A nanobody against an actinomycete YlxR family protein

The target was a YlxR family protein from Actinomycetota, with this sequence: MTPRRTCIGCRRVRPQDELVRVARTAQGELVLSRRQPGRGAWLCPGSPVCLAAAERRGGFARALRASVSAEAVATLRERLGA

The site considered here combined strands and loops with the end of the C-terminal helix. The binder was a 124-residue nanobody, numbered sequentially rather than by an antibody scheme, and it started as: DVQLVESGGGLVQPGGSLRLSCAYSGSTSGIVTVDWYRQAPGKERELVAGIPLTSSTSADSTNYADSVKGRFTISRDSAKNTVYLQMNSLKPEDTAVYYCNALVITRRRVKEYWGQGTQVTVSS

Predicted starting complex, target first:
Amino acid sequence: MTPRRTCIGCRRVRPQDELVRVARTAQGELVLSRRQPGRGAWLCPGSPVCLAAAERRGGFARALRASVSAEAVATLRERLGA
Amino acid sequence: DVQLVESGGGLVQPGGSLRLSCAYSGSTSGIVTVDWYRQAPGKERELVAGIPLTSSTSADSTNYADSVKGRFTISRDSAKNTVYLQMNSLKPEDTAVYYCNALVITRRRVKEYWGQGTQVTVSS
Repeated sequence: MTPRRTCIGCRRVRPQDELVRVARTAQGELVLSRRQPGRGAWLCPGSPVCLAAAERRGGFARALRASVSAEAVATLRERLGA
Repeated sequence: DVQLVESGGGLVQPGGSLRLSCAYSGSTSGIVTVDWYRQAPGKERELVAGIPLTSSTSADSTNYADSVKGRFTISRDSAKNTVYLQMNSLKPEDTAVYYCNALVITRRRVKEYWGQGTQVTVSS
């Protein structure tokens, strides 16, 4: 049974195999990883609207309980295939 | 499904170099990123380096674990369906099984695929 997670952008609950897990490294980079220790933020893949909403309302910092730079989010956008 | 085959591991002395290869095949059009992980004996599998495989030609948004930054370089050759990990200035703490991982997004589904791993041993 696949766990359900809330997208930090659109706030919809979805099965986690429909979402990407974003984690923060000790250096403050955002990576796509189910295995990175610590808190994760879940986001709809392929949705610029969800990514923008998450950034605008501070969703990454809130979900990860850590500061998140605009540069880190820009890098994440490229990893998601913008 | 996606298949990943790692190669290039081996025994090397401290300060030496190795280049690992991750050949990917199968239903590869949905691969978003390819990452290298490693797992040392008695430790958890950890992210080493990652590279996007999107069709964009903009600057690569590669990432590295702090412990390998400046020594390892991840790269890709899309014509050969291969991602490389160049490992320089190797240290005994780099000894681990190195795994290739592909993150695939298709039709709003997210799946991960793993290779079987290649052993890297750094020992004097």

All structures and outcomes below were computed from models of the interface, not measured.

The first mutant was E112->W in CDR3, where the glutamate had no assignable partner because the starting design could not be placed reliably on the target. It was predicted to underperform the start, which remained the incumbent. Its placement was also uncertain, so contacts could not explain the result.

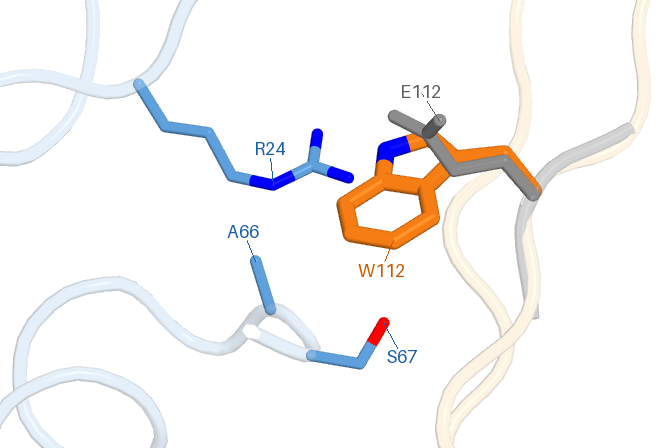
E112->W is shown with the old binder laid onto the new pose, the old side chain gray, the new one orange and target R24, A66 and S67 blue. Only one of the repeated predictions is pictured each time, with dashes for its possible hydrogen bonds; the text goes by what most predictions agree on, which may be fewer bonds.

S55->G changed a CDR2 serine, likewise without defined contacts. Predicted affinity improved greatly, and this mutant became the incumbent. The binder now had a defined pose, although G55 only grazed target E78. Glycine may have allowed a loop conformation that serine disfavored.

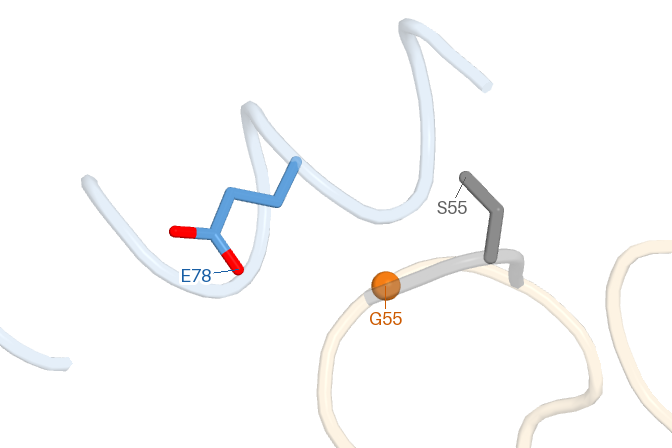
S55->G is shown near target E78, with the old binder laid onto the new pose.

V34->M in CDR1 and T106->R in CDR3 came together, replacing residues without lasting target contacts. The computed effect on binding was strongly favorable, and both were carried forward. Neither new residue engaged the target consistently. Elsewhere, binder Y37 gained a hydrogen bond to target R35, and binder T54 and S56 gained backbone hydrogen bonds to target R79, while binder V110 and W114 lost their packing on target P45 and R35, respectively. The benefit was presumably indirect and could not be assigned to either substitution.

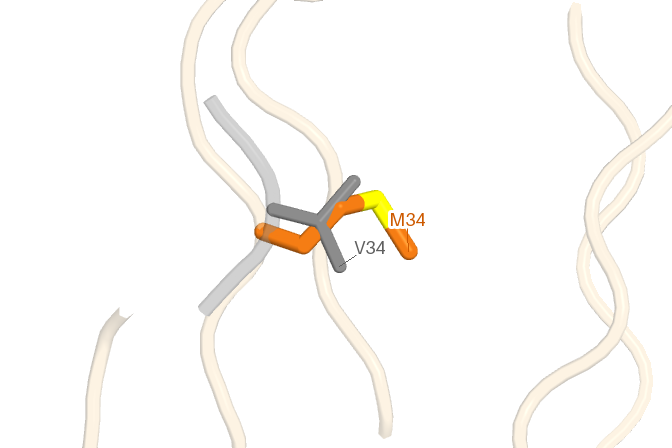
V34->M is shown, with no target residue close enough to draw.

P52->W replaced a CDR2 proline that rested against target R79. The prediction was a badly impaired binder, and the incumbent stood. The tryptophan reached target L32, L76 and R79, but the pose shifted: binder V32 and T33 let go of target L32, and binder Y37 switched from target R35 to S33. The large ring probably gained its contacts by displacing its neighbors.

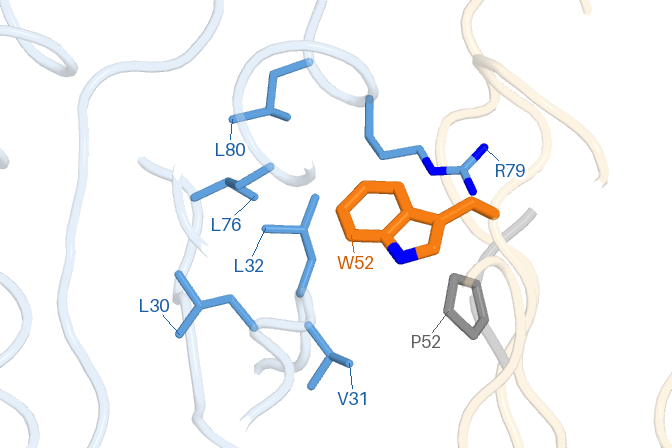
P52->W is shown with target L30, V31, L32, L76, R79 and L80.

G55->S restored serine where the glycine lightly brushed target E78 and R79. Modelled binding was much weaker, so glycine stayed. The serine found no stable partner, and the pose shifted, again costing the contacts of binder V32 and T33 with target L32. Both directions of this exchange favored glycine, which suggested that backbone freedom mattered here.

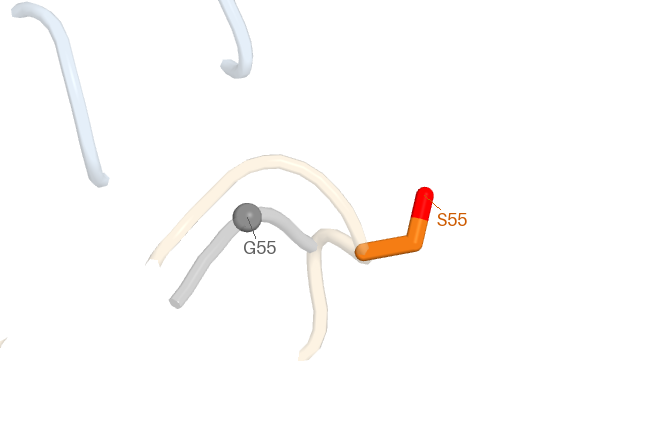
G55->S is shown with the old binder laid onto the new pose and no target residue near enough to draw.

V110->A shortened a CDR3 valine that packed against target L19 and V20 and shared a main-chain hydrogen bond with target D17. This mutant was predicted to fall far short of the incumbent, and it had no dependable pose. Alanine can make the same backbone bond, so lost hydrophobic packing was the likelier cause.

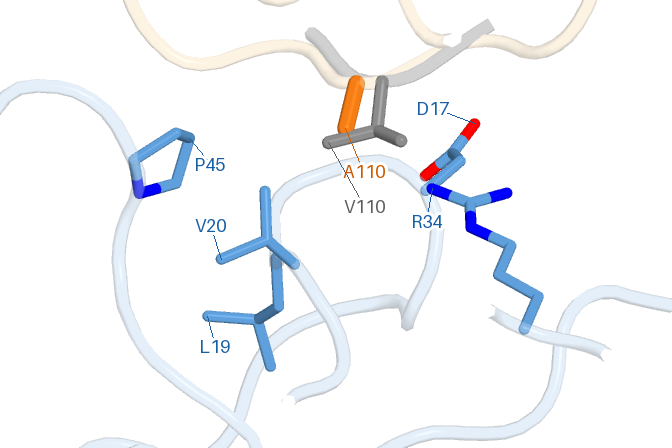
V110->A is shown with target D17, L19, V20, R34 and P45.

E112->V replaced the glutamate that by now formed a salt bridge with target R35. Predicted affinity dropped sharply against the incumbent, and the binder's placement became uncertain. Valine cannot pair with an arginine's charge, so the bridge had probably helped anchor CDR3.

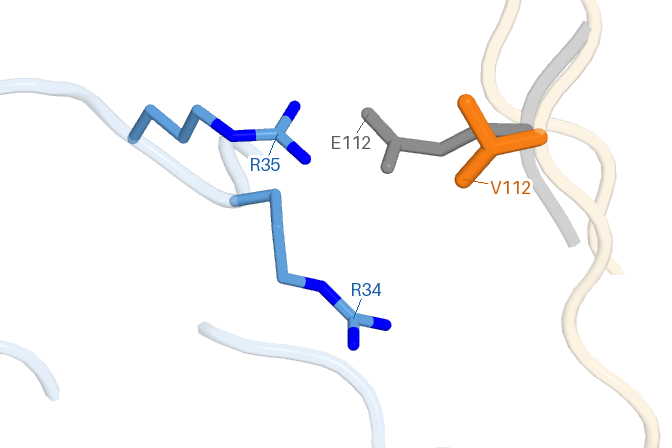
E112->V is shown on the earlier design's pose, with target R34 and R35.

R107->N and V110->F changed an arginine that skimmed target P45 and the valine lying against target L19 and V20. Their computed effect was severely detrimental, and neither was kept. No convincing pose emerged. Phenylalanine may have been too large where alanine had been too small, but its effect could not be separated from the asparagine's.

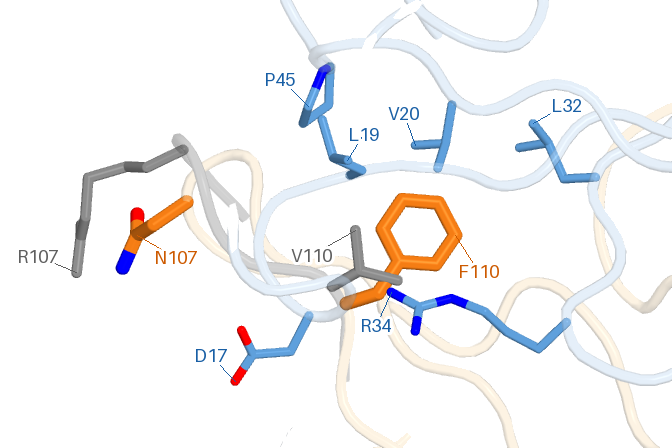
V110->F and R107->N are shown with target D17, L19, V20, L32, R34 and P45.

T33->W replaced a CDR1 threonine that hydrogen-bonded to the backbone of target L32. The prediction was an improved binder, which became the incumbent. The tryptophan lay against target V31 and L32 and hydrogen-bonded to target S33, which binder D35 now engaged too. Binder Y37 moved its bond from the side chain of target R35 to its backbone, while binder V32 and D60 lost contacts. An indole, with its broad nonpolar face and hydrogen-bond donor, seemed well suited to this mixed surface.

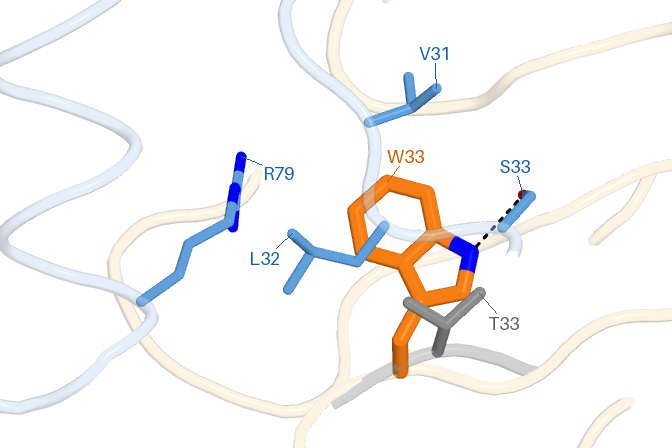
T33->W is shown with target V31, L32, S33 and R79.

D35->Q altered the CDR1 aspartate that now packed against and hydrogen-bonded to target S33. Modelled binding was far poorer than the incumbent's, with no settled pose. Glutamine can still form hydrogen bonds, so the aspartate's shorter reach or its charge probably mattered.

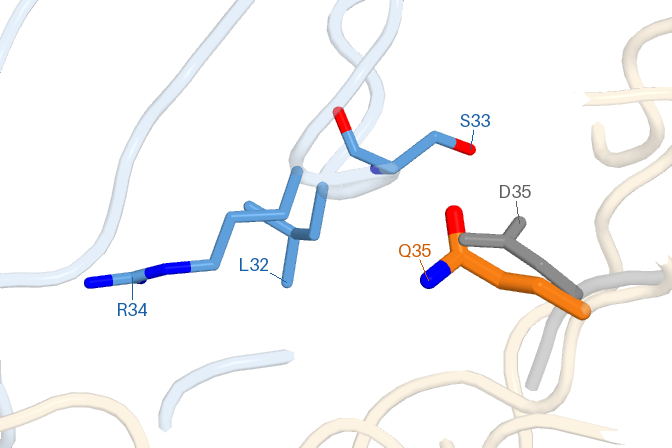
D35->Q is shown on the earlier design's pose, with target L32, S33 and R34.

L103->R and E112->W were combined in CDR3. The leucine had lightly touched target V20, L32 and R34, while the glutamate lay against target R34 and paired with R35. The mutant was predicted to underperform the incumbent by a wide margin. It adopted a different pose, with binder R103 at target P45 and binder W112 at target G46, L80 and G81. Losing the salt bridge, or adding positive charge near the target's arginines, could each have undone the earlier arrangement.

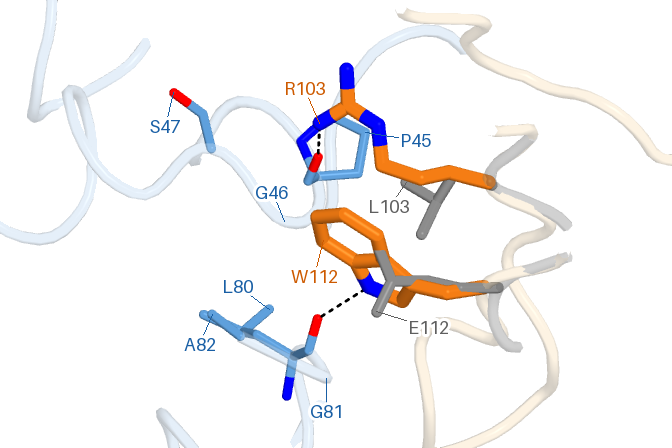
E112->W and L103->R are shown with target P45, G46, S47, L80, G81 and A82, the old binder laid onto the new pose.

G50->R in CDR2 and R109->Q in CDR3 replaced residues in glancing contact with target S33 and D17, respectively. Expected affinity was greatly diminished relative to the incumbent, and the binder could not be placed reliably. An arginine may not have fitted in the glycine's space, though neither substitution was tested alone.

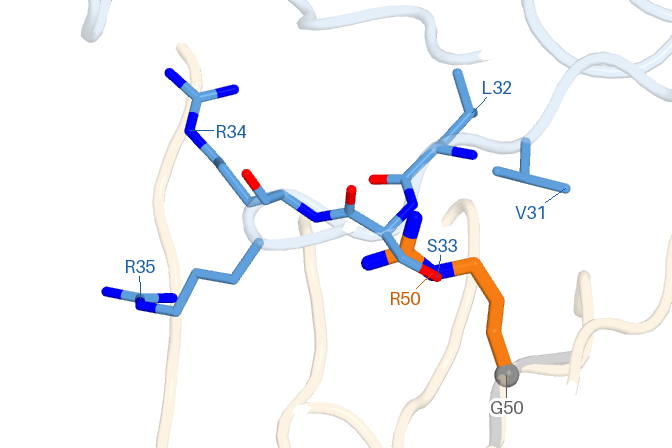
G50->R is shown on the earlier design's pose, with target V31 through R35.

I105->V trimmed a CDR3 isoleucine that sat against target P45. The computed effect was about neutral, and the isoleucine stayed. Valine kept that packing, although binder S56 lost a hydrogen bond to target E78. The extra carbon apparently contributed little.

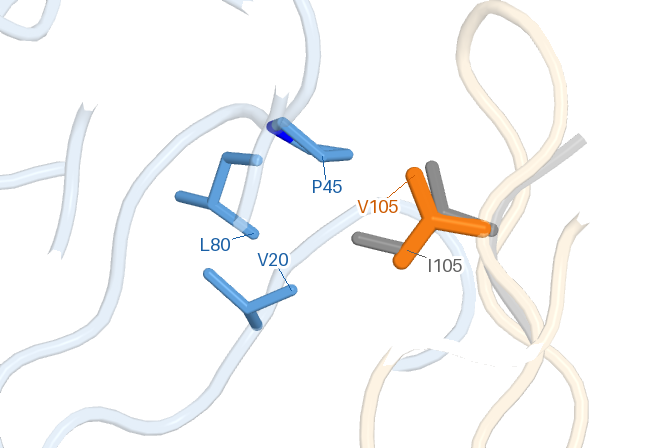
I105->V is shown with target V20, P45 and L80.

W33->I and R108->N removed the tryptophan on target V31, L32 and S33, along with a CDR3 arginine close to the like-charged target R14. The prediction was a much poorer binder than the incumbent, without a clear pose. Losing the indole plausibly outweighed any relief of repulsion, but the asparagine could also have contributed.

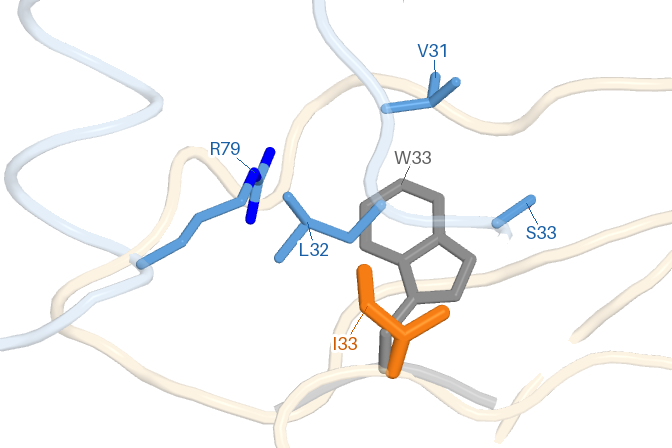
W33->I is shown on the earlier design's pose, with target V31, L32, S33 and R79.

D35->V again changed the aspartate bonded to target S33. Modelled binding was heavily impaired against the incumbent, and no trustworthy pose remained. Valine's side chain cannot hydrogen-bond, and together with the glutamine result this pointed to a need for a short, acidic residue.

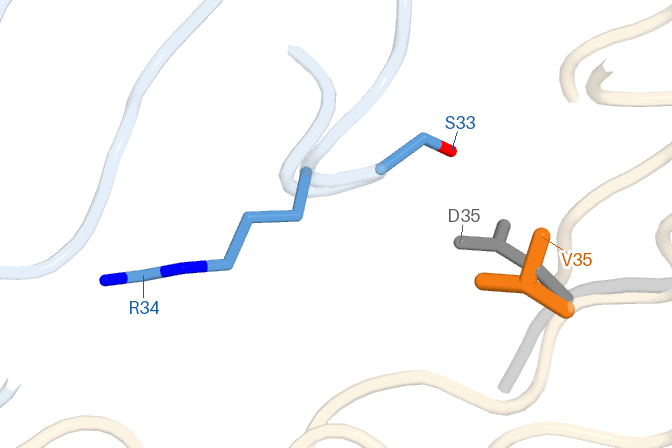
D35->V is shown on the earlier design's pose, with target S33 and R34.

S56->K replaced a CDR2 serine that hydrogen-bonded to target E78 through both backbone and side chain. This mutant was predicted to roughly match the incumbent and was not adopted. The lysine made no persistent contact, even with that glutamate, while binder L103 gained packing on target R34. The serine's bonds were probably dispensable or compensated.

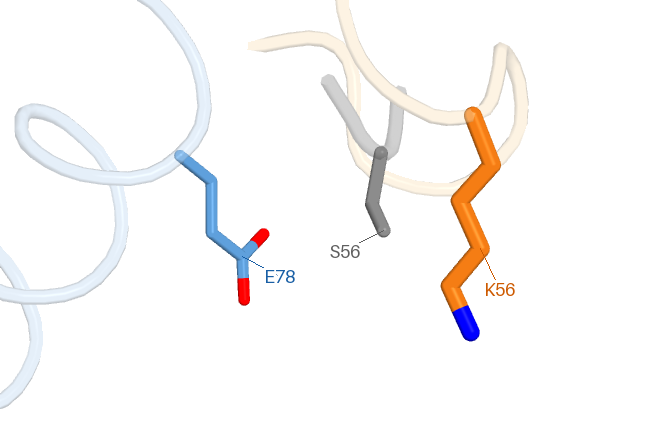
S56->K is shown with target E78.

L103->D and R108->Y changed the leucine bordering target V20, L32 and R34 and the arginine near target R14. Predicted affinity fell far below the incumbent's, and the placement became unreliable. A carboxylate beside nonpolar residues may have been costly, but the tyrosine's share was unknown.

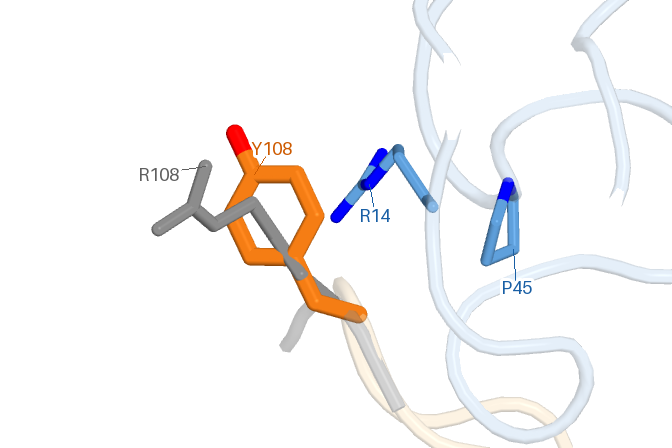
R108->Y is shown with target R14 and P45.

The best design overall carried T33->W, V34->M, S55->G and T106->R. It had a confidently modelled interface and was predicted to bind far better than the start. Its sequence was: DVQLVESGGGLVQPGGSLRLSCAYSGSTSGIVWMDWYRQAPGKERELVAGIPLTGSTSADSTNYADSVKGRFTISRDSAKNTVYLQMNSLKPEDTAVYYCNALVIRRRRVKEYWGQGTQVTVSS

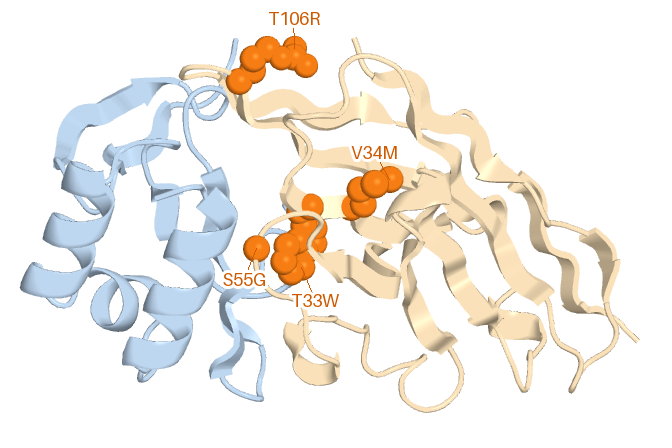
The whole final complex is shown with the target pale blue, the binder pale orange and side chains that differ from the start as orange spheres.

The predictions favored a binder that covered the target's stretch from V31 to Q36 with matching chemistry. That meant a large aromatic donor at binder W33, a short acid at binder D35 facing target S33, and an acid at binder E112 paired with target R35. Framework residues Y37, L47, N63 and W114 also contacted this stretch, though they were never varied.

Around that center, the models favored a medium-sized hydrophobic side chain at binder V110 against target L19 and V20, and accepted isoleucine or valine at binder position 105 against target P45. CDR2 met target R79 through binder P52 and T54, and did best with glycine at position 55, while position 56 tolerated lysine. Binder M34 and R106 were supported only as a pair.

The predictions argued against tryptophan at binder position 52, serine at 55, alanine at 110 and removal of either acid. More tentatively, since the evidence came from double mutants, they also disfavored charge at binder positions 50 and 103 and a large ring at 110.